Client: What is the target, and how does the starting design sit on it?

The target is a DUF7079 domain-containing protein from Agaricales, possibly just one domain: MSTADQVTQQERQAYIILSELFLDKDHTPLELHYLSTSLRPLGIPAATLQHMLRHDLFPILYPNLLSVAGEWQGFDEDWLLQKVQDRRSGRGVARWMKLDGVVWYLMGHMVQSLWDKVKEGLNDGLNARL

The starting design is a 93-residue minibinder: QDTFEDLLKNFKDDFDVDEDLSKEEWLEILELMIEAFAEMLKMGLKSAFNPSAFGPPPRPPKSDSESGRRRYLSRLKSMLDRFLEFLKVIAKQ

This is the structural model for those sequences.
């Protein structure tokens, strides 16, 4: 038995990797390149990764960006994946959608700017094969 | 003038809105932005005194609090700048 809402193993890894963009640290170009390298073999289109970041992870993880002393080593993987599963199940989303938009307007660029750099690394690796 | 059109476009893109908002909808968004900004300040203050209170599961204390304060202040300034941009949008509606 399977449903459209089940998270594949590749998607589980993508959520864990993308979650690093929310860590309370100064990301270096080398670290962002490593994220690109880690995402590339998963075979998930960049647009899908953008959706996972914006709509699945950001509503869960933005509070870490509101902290003076936020998580900086890594989020607990089981906790993270459970929260993602709960969100993809769609429970109680209407009120959260408006708040999600407000918070994304105020803070989304902090994560988007990092993602844009990781995304460049995905394309560079792909283009280099040609 | 051209700046206002750019701000409105950026705002609509962030909210996935393609249509004009009613006055009531603008006020609802304003209320939510004030609430989000207040929550940002509350979380920052509480995390300075209890780092594990508002994040994901328990984590070790940070060893370099100056970097954490610098990042927090930068985020706060960035959020304030975005909020002021929103106020410019509202003033034109």
């Amino acid at each position: 038995m399977s449903t459209a809402d089940q998270v594949t193993q590749q998607e589980r890894q993508a959520y864990i990797i993308l979650s690093e963009l929310f860590l309370d640290k100064d990301h270096t170009p080398l670290e962002l390149h490593y994220l690109s390298t880690s995402l590339r073999p998963l075979g998930i289109p960049a647009a899908t990764l953008q959706h996972m970041l914006r709509h699945d992870l950001f509503p869960i993880l933005y509070p870490n960006l509101l902290s003076v002393a936020g998580e900086w080593q890594g989020f607990d993987e089981d906790w993270l994946l459970q929260k993602v599963q709960d969100r993809r199940s769609g429970r109680g989303v209407a009120r959260w959608m408006k708040l999600d938009g407000v918070v994304w307007y105020l803070m989304g660029h902090m994560v988007q700017s990092l993602w844009d750099k990781v995304k460049e690394g995905l394309n560079d690796g792909l283009n280099a094969r040609l | 003038q051209d700046t206002f059109e750019d701000l409105l476009k950026n705002f609509k893109d962030d909210f996935d809105v393609d249509e004009d908002l009613s006055k009531e909808e603008w006020l609802e968004i304003l209320e939510l932005m004030i609430e989000a900004f207040a929550e940002m300040l509350k979380m920052g203050l509480k995390s300075a005194f209890n780092p594990s209170a508002f994040g994901p599961p328990p984590r070790p204390p940070k060893s370099d609090s100056e970097s954490g304060r610098r990042r927090y202040l930068s985020r706060l300034k960035s959020m304030l700048d975005r909020f002021l941009e929103f106020l410019k949008v509202i003033a034109k509606q």

Consultant: The structures and effects here come from prediction rather than measurement, so real binding may differ. The binder's three helices lie against a largely hydrophobic target surface that includes Leu66, Val102, Tyr105 and Leu106. At the edges, binder Glu28 pairs with target Lys98, and arginines on the third helix pair with target Asp24 and Asp26.

Client: What does p.Arg75Gln do?

Consultant: It is predicted to be neutral, so the starting design stays. On the third helix, glutamine still touches target Met110 but gives up arginine's salt bridge to Asp24 and hydrogen bond to the Leu65 backbone. Those bonds appear dispensable.

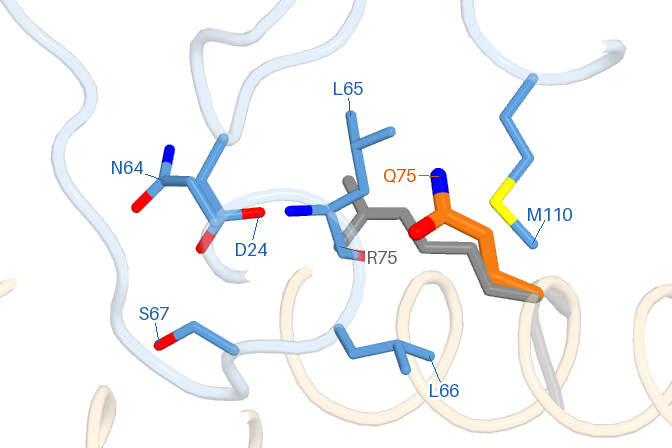
p.Arg75Gln near target Asp24, Leu65 and Met110, with the old side chain gray, the new one orange and target residues blue. In every panel, a dashed line is a polar contact in that particular model; the text goes by what most predictions agree on, which may be fewer bonds.

Client: And p.Phe11Gln with p.Ser78Pro?

Consultant: Computed binding goes down, and both are dropped. The first helix loses Phe11's packing against target Tyr105, and the third loses Ser78's hydrogen bond to target His109. Proline may also strain that helix. Either mutation could be responsible.

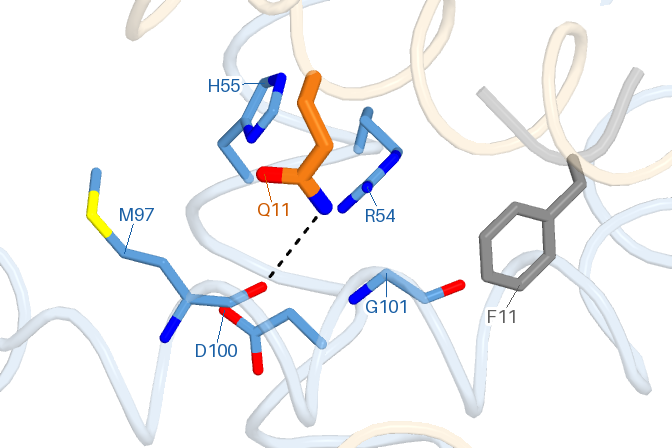
p.Phe11Gln near target Met97 and Gly101, with the old binder superposed on the new pose.

Client: How about p.Lys62Pro with p.Met79Ala?

Consultant: Predicted binding is about the same, and neither is kept. Both sit on the third helix. Proline loses lysine's bonds to target Asp24, while alanine gives up most of methionine's packing on target Leu66, Leu106 and Met107. The contacts don't explain this tolerance.

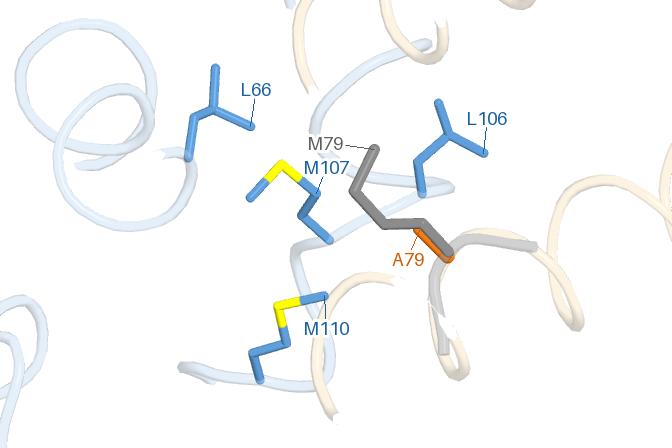
p.Met79Ala beside target Leu66, Leu106 and Met107.

Client: What about p.Pro61Ile plus p.Arg75Trp?

Consultant: This candidate is predicted to be neutral and is set aside. Ile61, in a loop, makes no lasting contact. Tryptophan trades arginine's polar bonds for added packing on target Met107, while the first helix changes which residues meet target Tyr105.

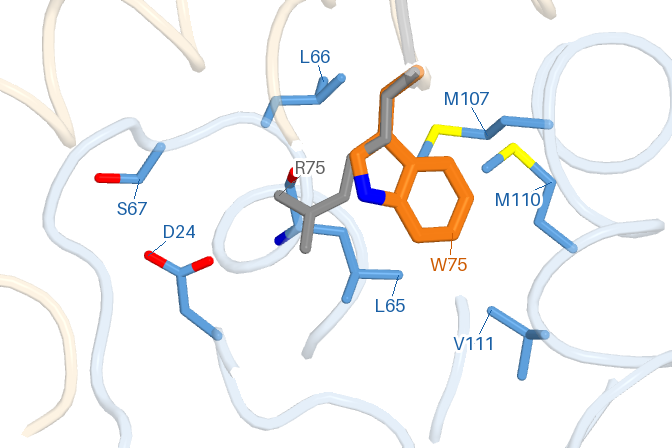
p.Arg75Trp among target Leu65, Met107 and Met110.

Client: Does p.Glu28Asp matter?

Consultant: Computed binding holds level, so glutamate stays. On the second helix, the shorter aspartate loses the salt bridge to target Lys98, suggesting that this pairing contributes little by itself.

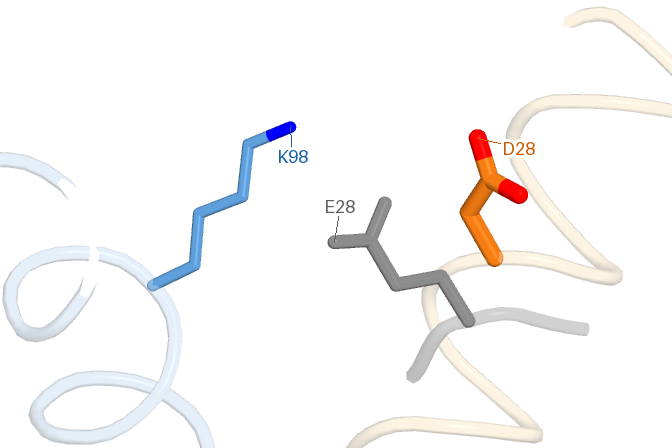
p.Glu28Asp near target Lys98.

Client: And p.Phe15Leu?

Consultant: It is predicted to improve binding, giving a new best design so far. Leucine keeps the first helix against target Gly101 and Tyr105 but leaves Val102. A smaller hydrophobic side chain may fit more comfortably there, though no added contact accounts for the gain.

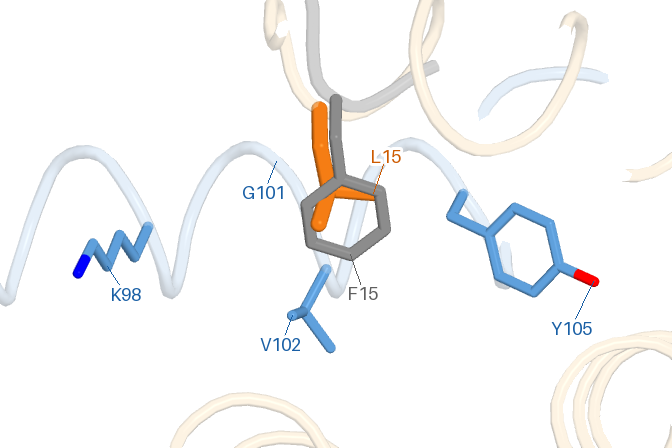
p.Phe15Leu against target Gly101, Val102 and Tyr105.

Client: With Leu15 in place, what of p.Phe54Val and p.Arg59Asn?

Consultant: They are predicted to be neutral and aren't retained. Valine loses phenylalanine's packing around target Pro63 and Phe75, and asparagine loses arginine's salt bridge to target Glu71. This binder loop seems to contribute little.

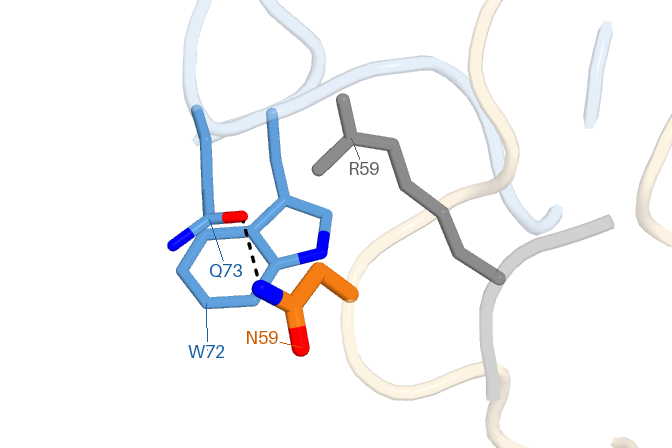
p.Arg59Asn near target Trp72 and Gln73, with the old binder superposed on the new pose.

Client: What happens with p.Met33Asn and p.Glu85Ala?

Consultant: Predicted binding is weaker, so both are discarded. Met33, on the second helix, rests on target Val102, Tyr105 and Leu106, whereas the shorter, polar asparagine reaches only Val102. That is the likelier cause, since binder position 85 only grazes target Tyr105 either way.

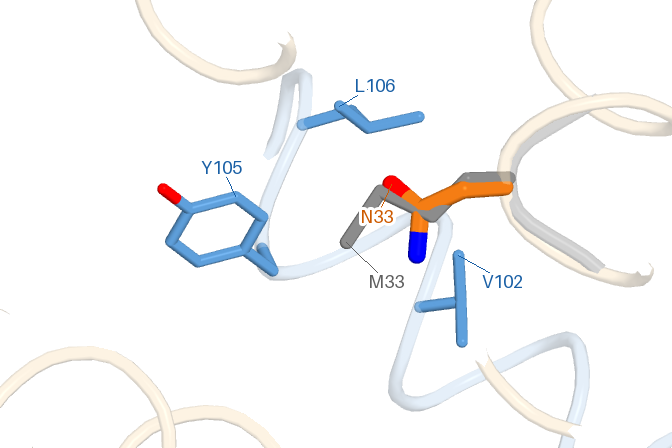
p.Met33Asn facing target Val102, Tyr105 and Leu106.

Client: How do p.Asp16Glu and p.Ser65Leu fare?

Consultant: Computed binding goes up, and both join the best design so far. In the loop after the first helix, the longer glutamate hydrogen-bonds to target His55, which aspartate only brushed. Leu65, on the third helix, lightly touches target Val68 and Ala69, where serine had no stable contact. Their effects can't be separated.

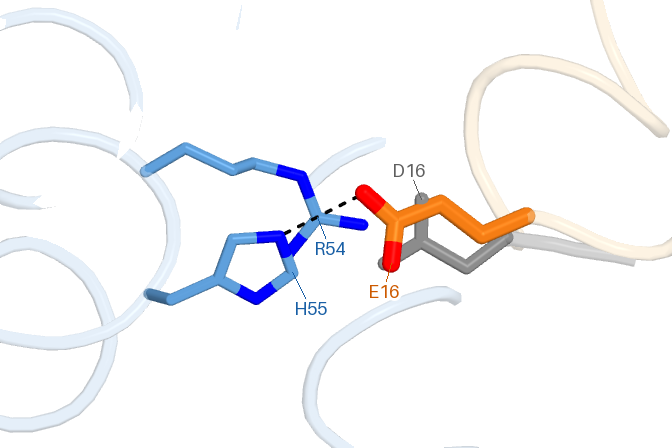
p.Asp16Glu beside target Arg54 and His55.

Client: And p.Ala36Leu with p.Phe86Asn?

Consultant: The pair is predicted to be strongly deleterious and is dropped. Leucine on the second helix reaches target Val103 but may crowd the interface. On the third, asparagine still touches target Tyr105, though without phenylalanine's ring or the backbone hydrogen bond. Either could be costly.

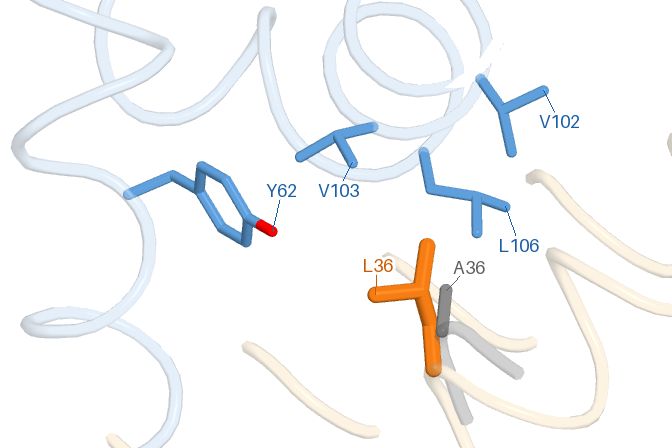
p.Ala36Leu near target Val103 and Leu106.

Client: What about p.Glu25Lys with p.Met33Tyr?

Consultant: Predicted binding is much weaker, and neither survives. On the second helix, Lys25 replaces a salt bridge to target Lys98 with a like charge, which probably repels. The bulkier Tyr33 loses target Leu106, and binder Phe86 comes away from target Tyr105. Charge and shape may both contribute.

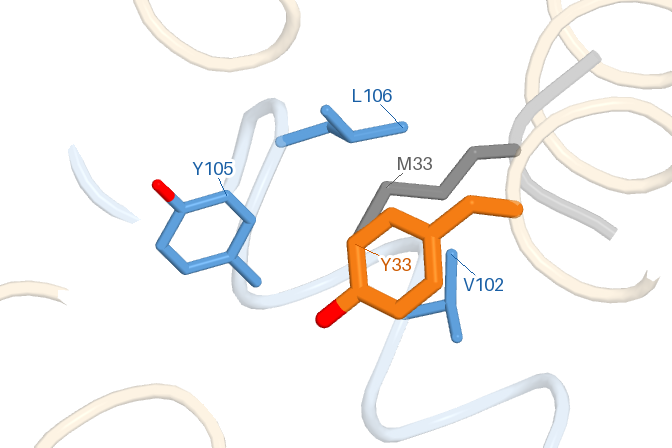
p.Met33Tyr beside target Val102, Tyr105 and Leu106.

Client: What comes of p.Met40Leu and p.Phe54Asn?

Consultant: They are predicted to be beneficial, making this the best design so far. Met40, on the second helix, packs against target Leu66, and branched leucine adds Tyr62, Leu106 and Met107. Binder position 54 only skims target Ser67 before and after, so fuller hydrophobic packing is the more plausible explanation.

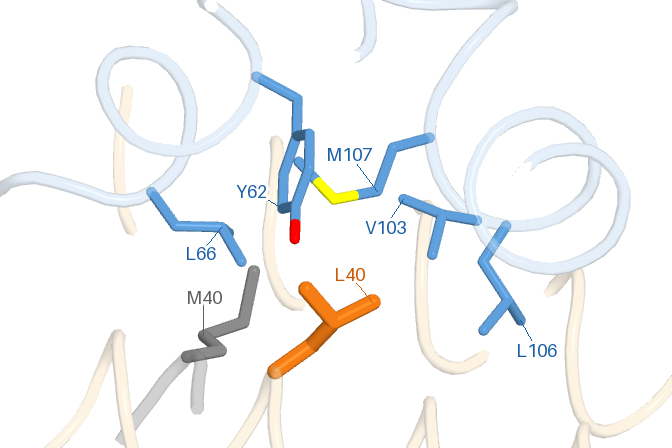
p.Met40Leu among target Tyr62, Leu66, Leu106 and Met107.

Client: And p.Leu15Met with p.Ile29Leu?

Consultant: Computed binding barely moves, so neither is adopted. Methionine adds target Val102 to the Gly101 contact, and Leu29 on the second helix just reaches Val102 too. Extra contact there brings no evident gain.

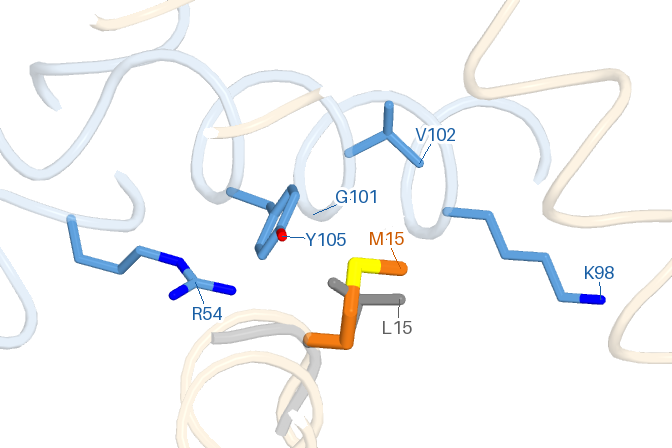
p.Leu15Met near target Gly101 and Val102.

Client: How about p.Glu16Asp with p.Glu28Gln?

Consultant: They are predicted to impair binding and are left behind. Aspartate keeps a salt bridge to target Arg54 but loses the packing there and the hydrogen bond to His55. Uncharged Gln28 loses the bridge to target Lys98. Losing that bridge was tolerated earlier, which points toward binder position 16, although removing the charge could matter too.

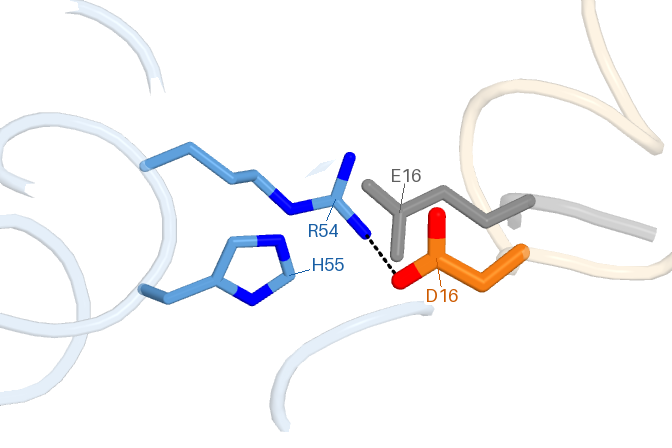
p.Glu16Asp beside target Arg54 and His55.

Client: What does p.Gly55Pro do?

Consultant: It is predicted to be neutral, and glycine stays. Proline should stiffen the loop, but neither residue holds a contact with the target.

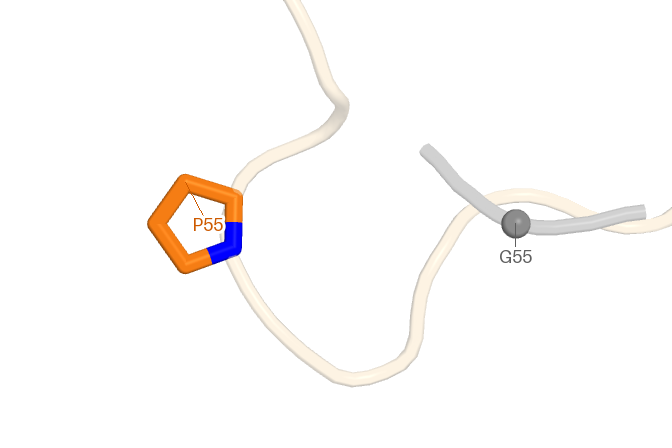
p.Gly55Pro, with the old binder superposed on the new pose and no target residue close enough to show.

Client: And p.Tyr72Leu with p.Glu85Asn?

Consultant: Predicted binding is stronger, and both are kept. On the third helix, leucine packs against target Leu66 and Val68 as tyrosine did, and binder Arg69 now meets Val68 too. Asn85, like glutamate, hardly touches target Tyr105. Leucine may suit this aliphatic patch better, but the contacts leave the cause uncertain.

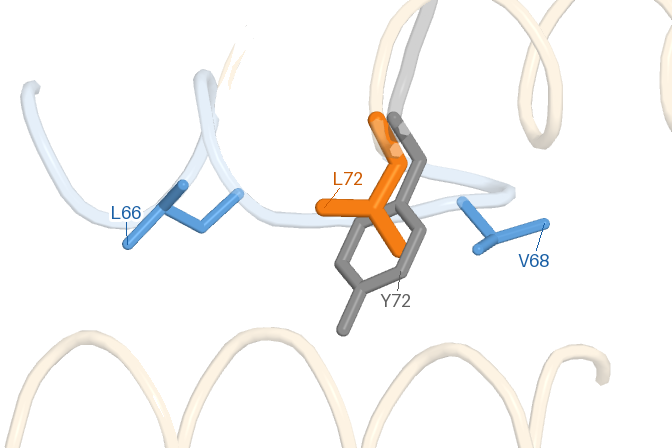
p.Tyr72Leu against target Leu66 and Val68.

Client: Which design is best overall?

Consultant: That last candidate, with a confidently modelled interface and predicted binding far stronger than at the start. It carries p.Phe15Leu, p.Asp16Glu, p.Met40Leu, p.Phe54Asn, p.Ser65Leu, p.Tyr72Leu and p.Glu85Asn.

Its sequence is: QDTFEDLLKNFKDDLEVDEDLSKEEWLEILELMIEAFAELLKMGLKSAFNPSANGPPPRPPKSDLESGRRRLLSRLKSMLDRFLNFLKVIAKQ

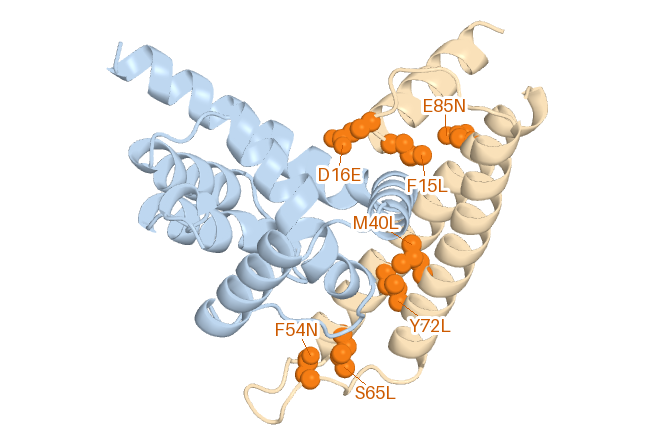
The final complex, with the target pale blue, the binder pale orange and the mutated side chains as orange spheres.

Client: So what does this target want from a binder?

Consultant: The predictions favor medium-sized hydrophobic side chains on its nonpolar surface: binder Leu15 against target Gly101, Met33 across Val102, Tyr105 and Leu106, Leu40 between Tyr62 and Met107, and Leu72 on Leu66 and Val68. They also favor keeping binder Phe11 and Phe86 against target Tyr105, and a glutamate at binder position 16, long enough to reach target Arg54 and His55. Binder positions 54, 55, 59 and 75 appear tolerant.

They argue against a polar or bulky replacement for binder Met33, a positive charge facing target Lys98, more bulk at binder position 36 and proline at 78. Those warnings, like most of the preferences, come from paired mutations, so each individual assignment remains an inference.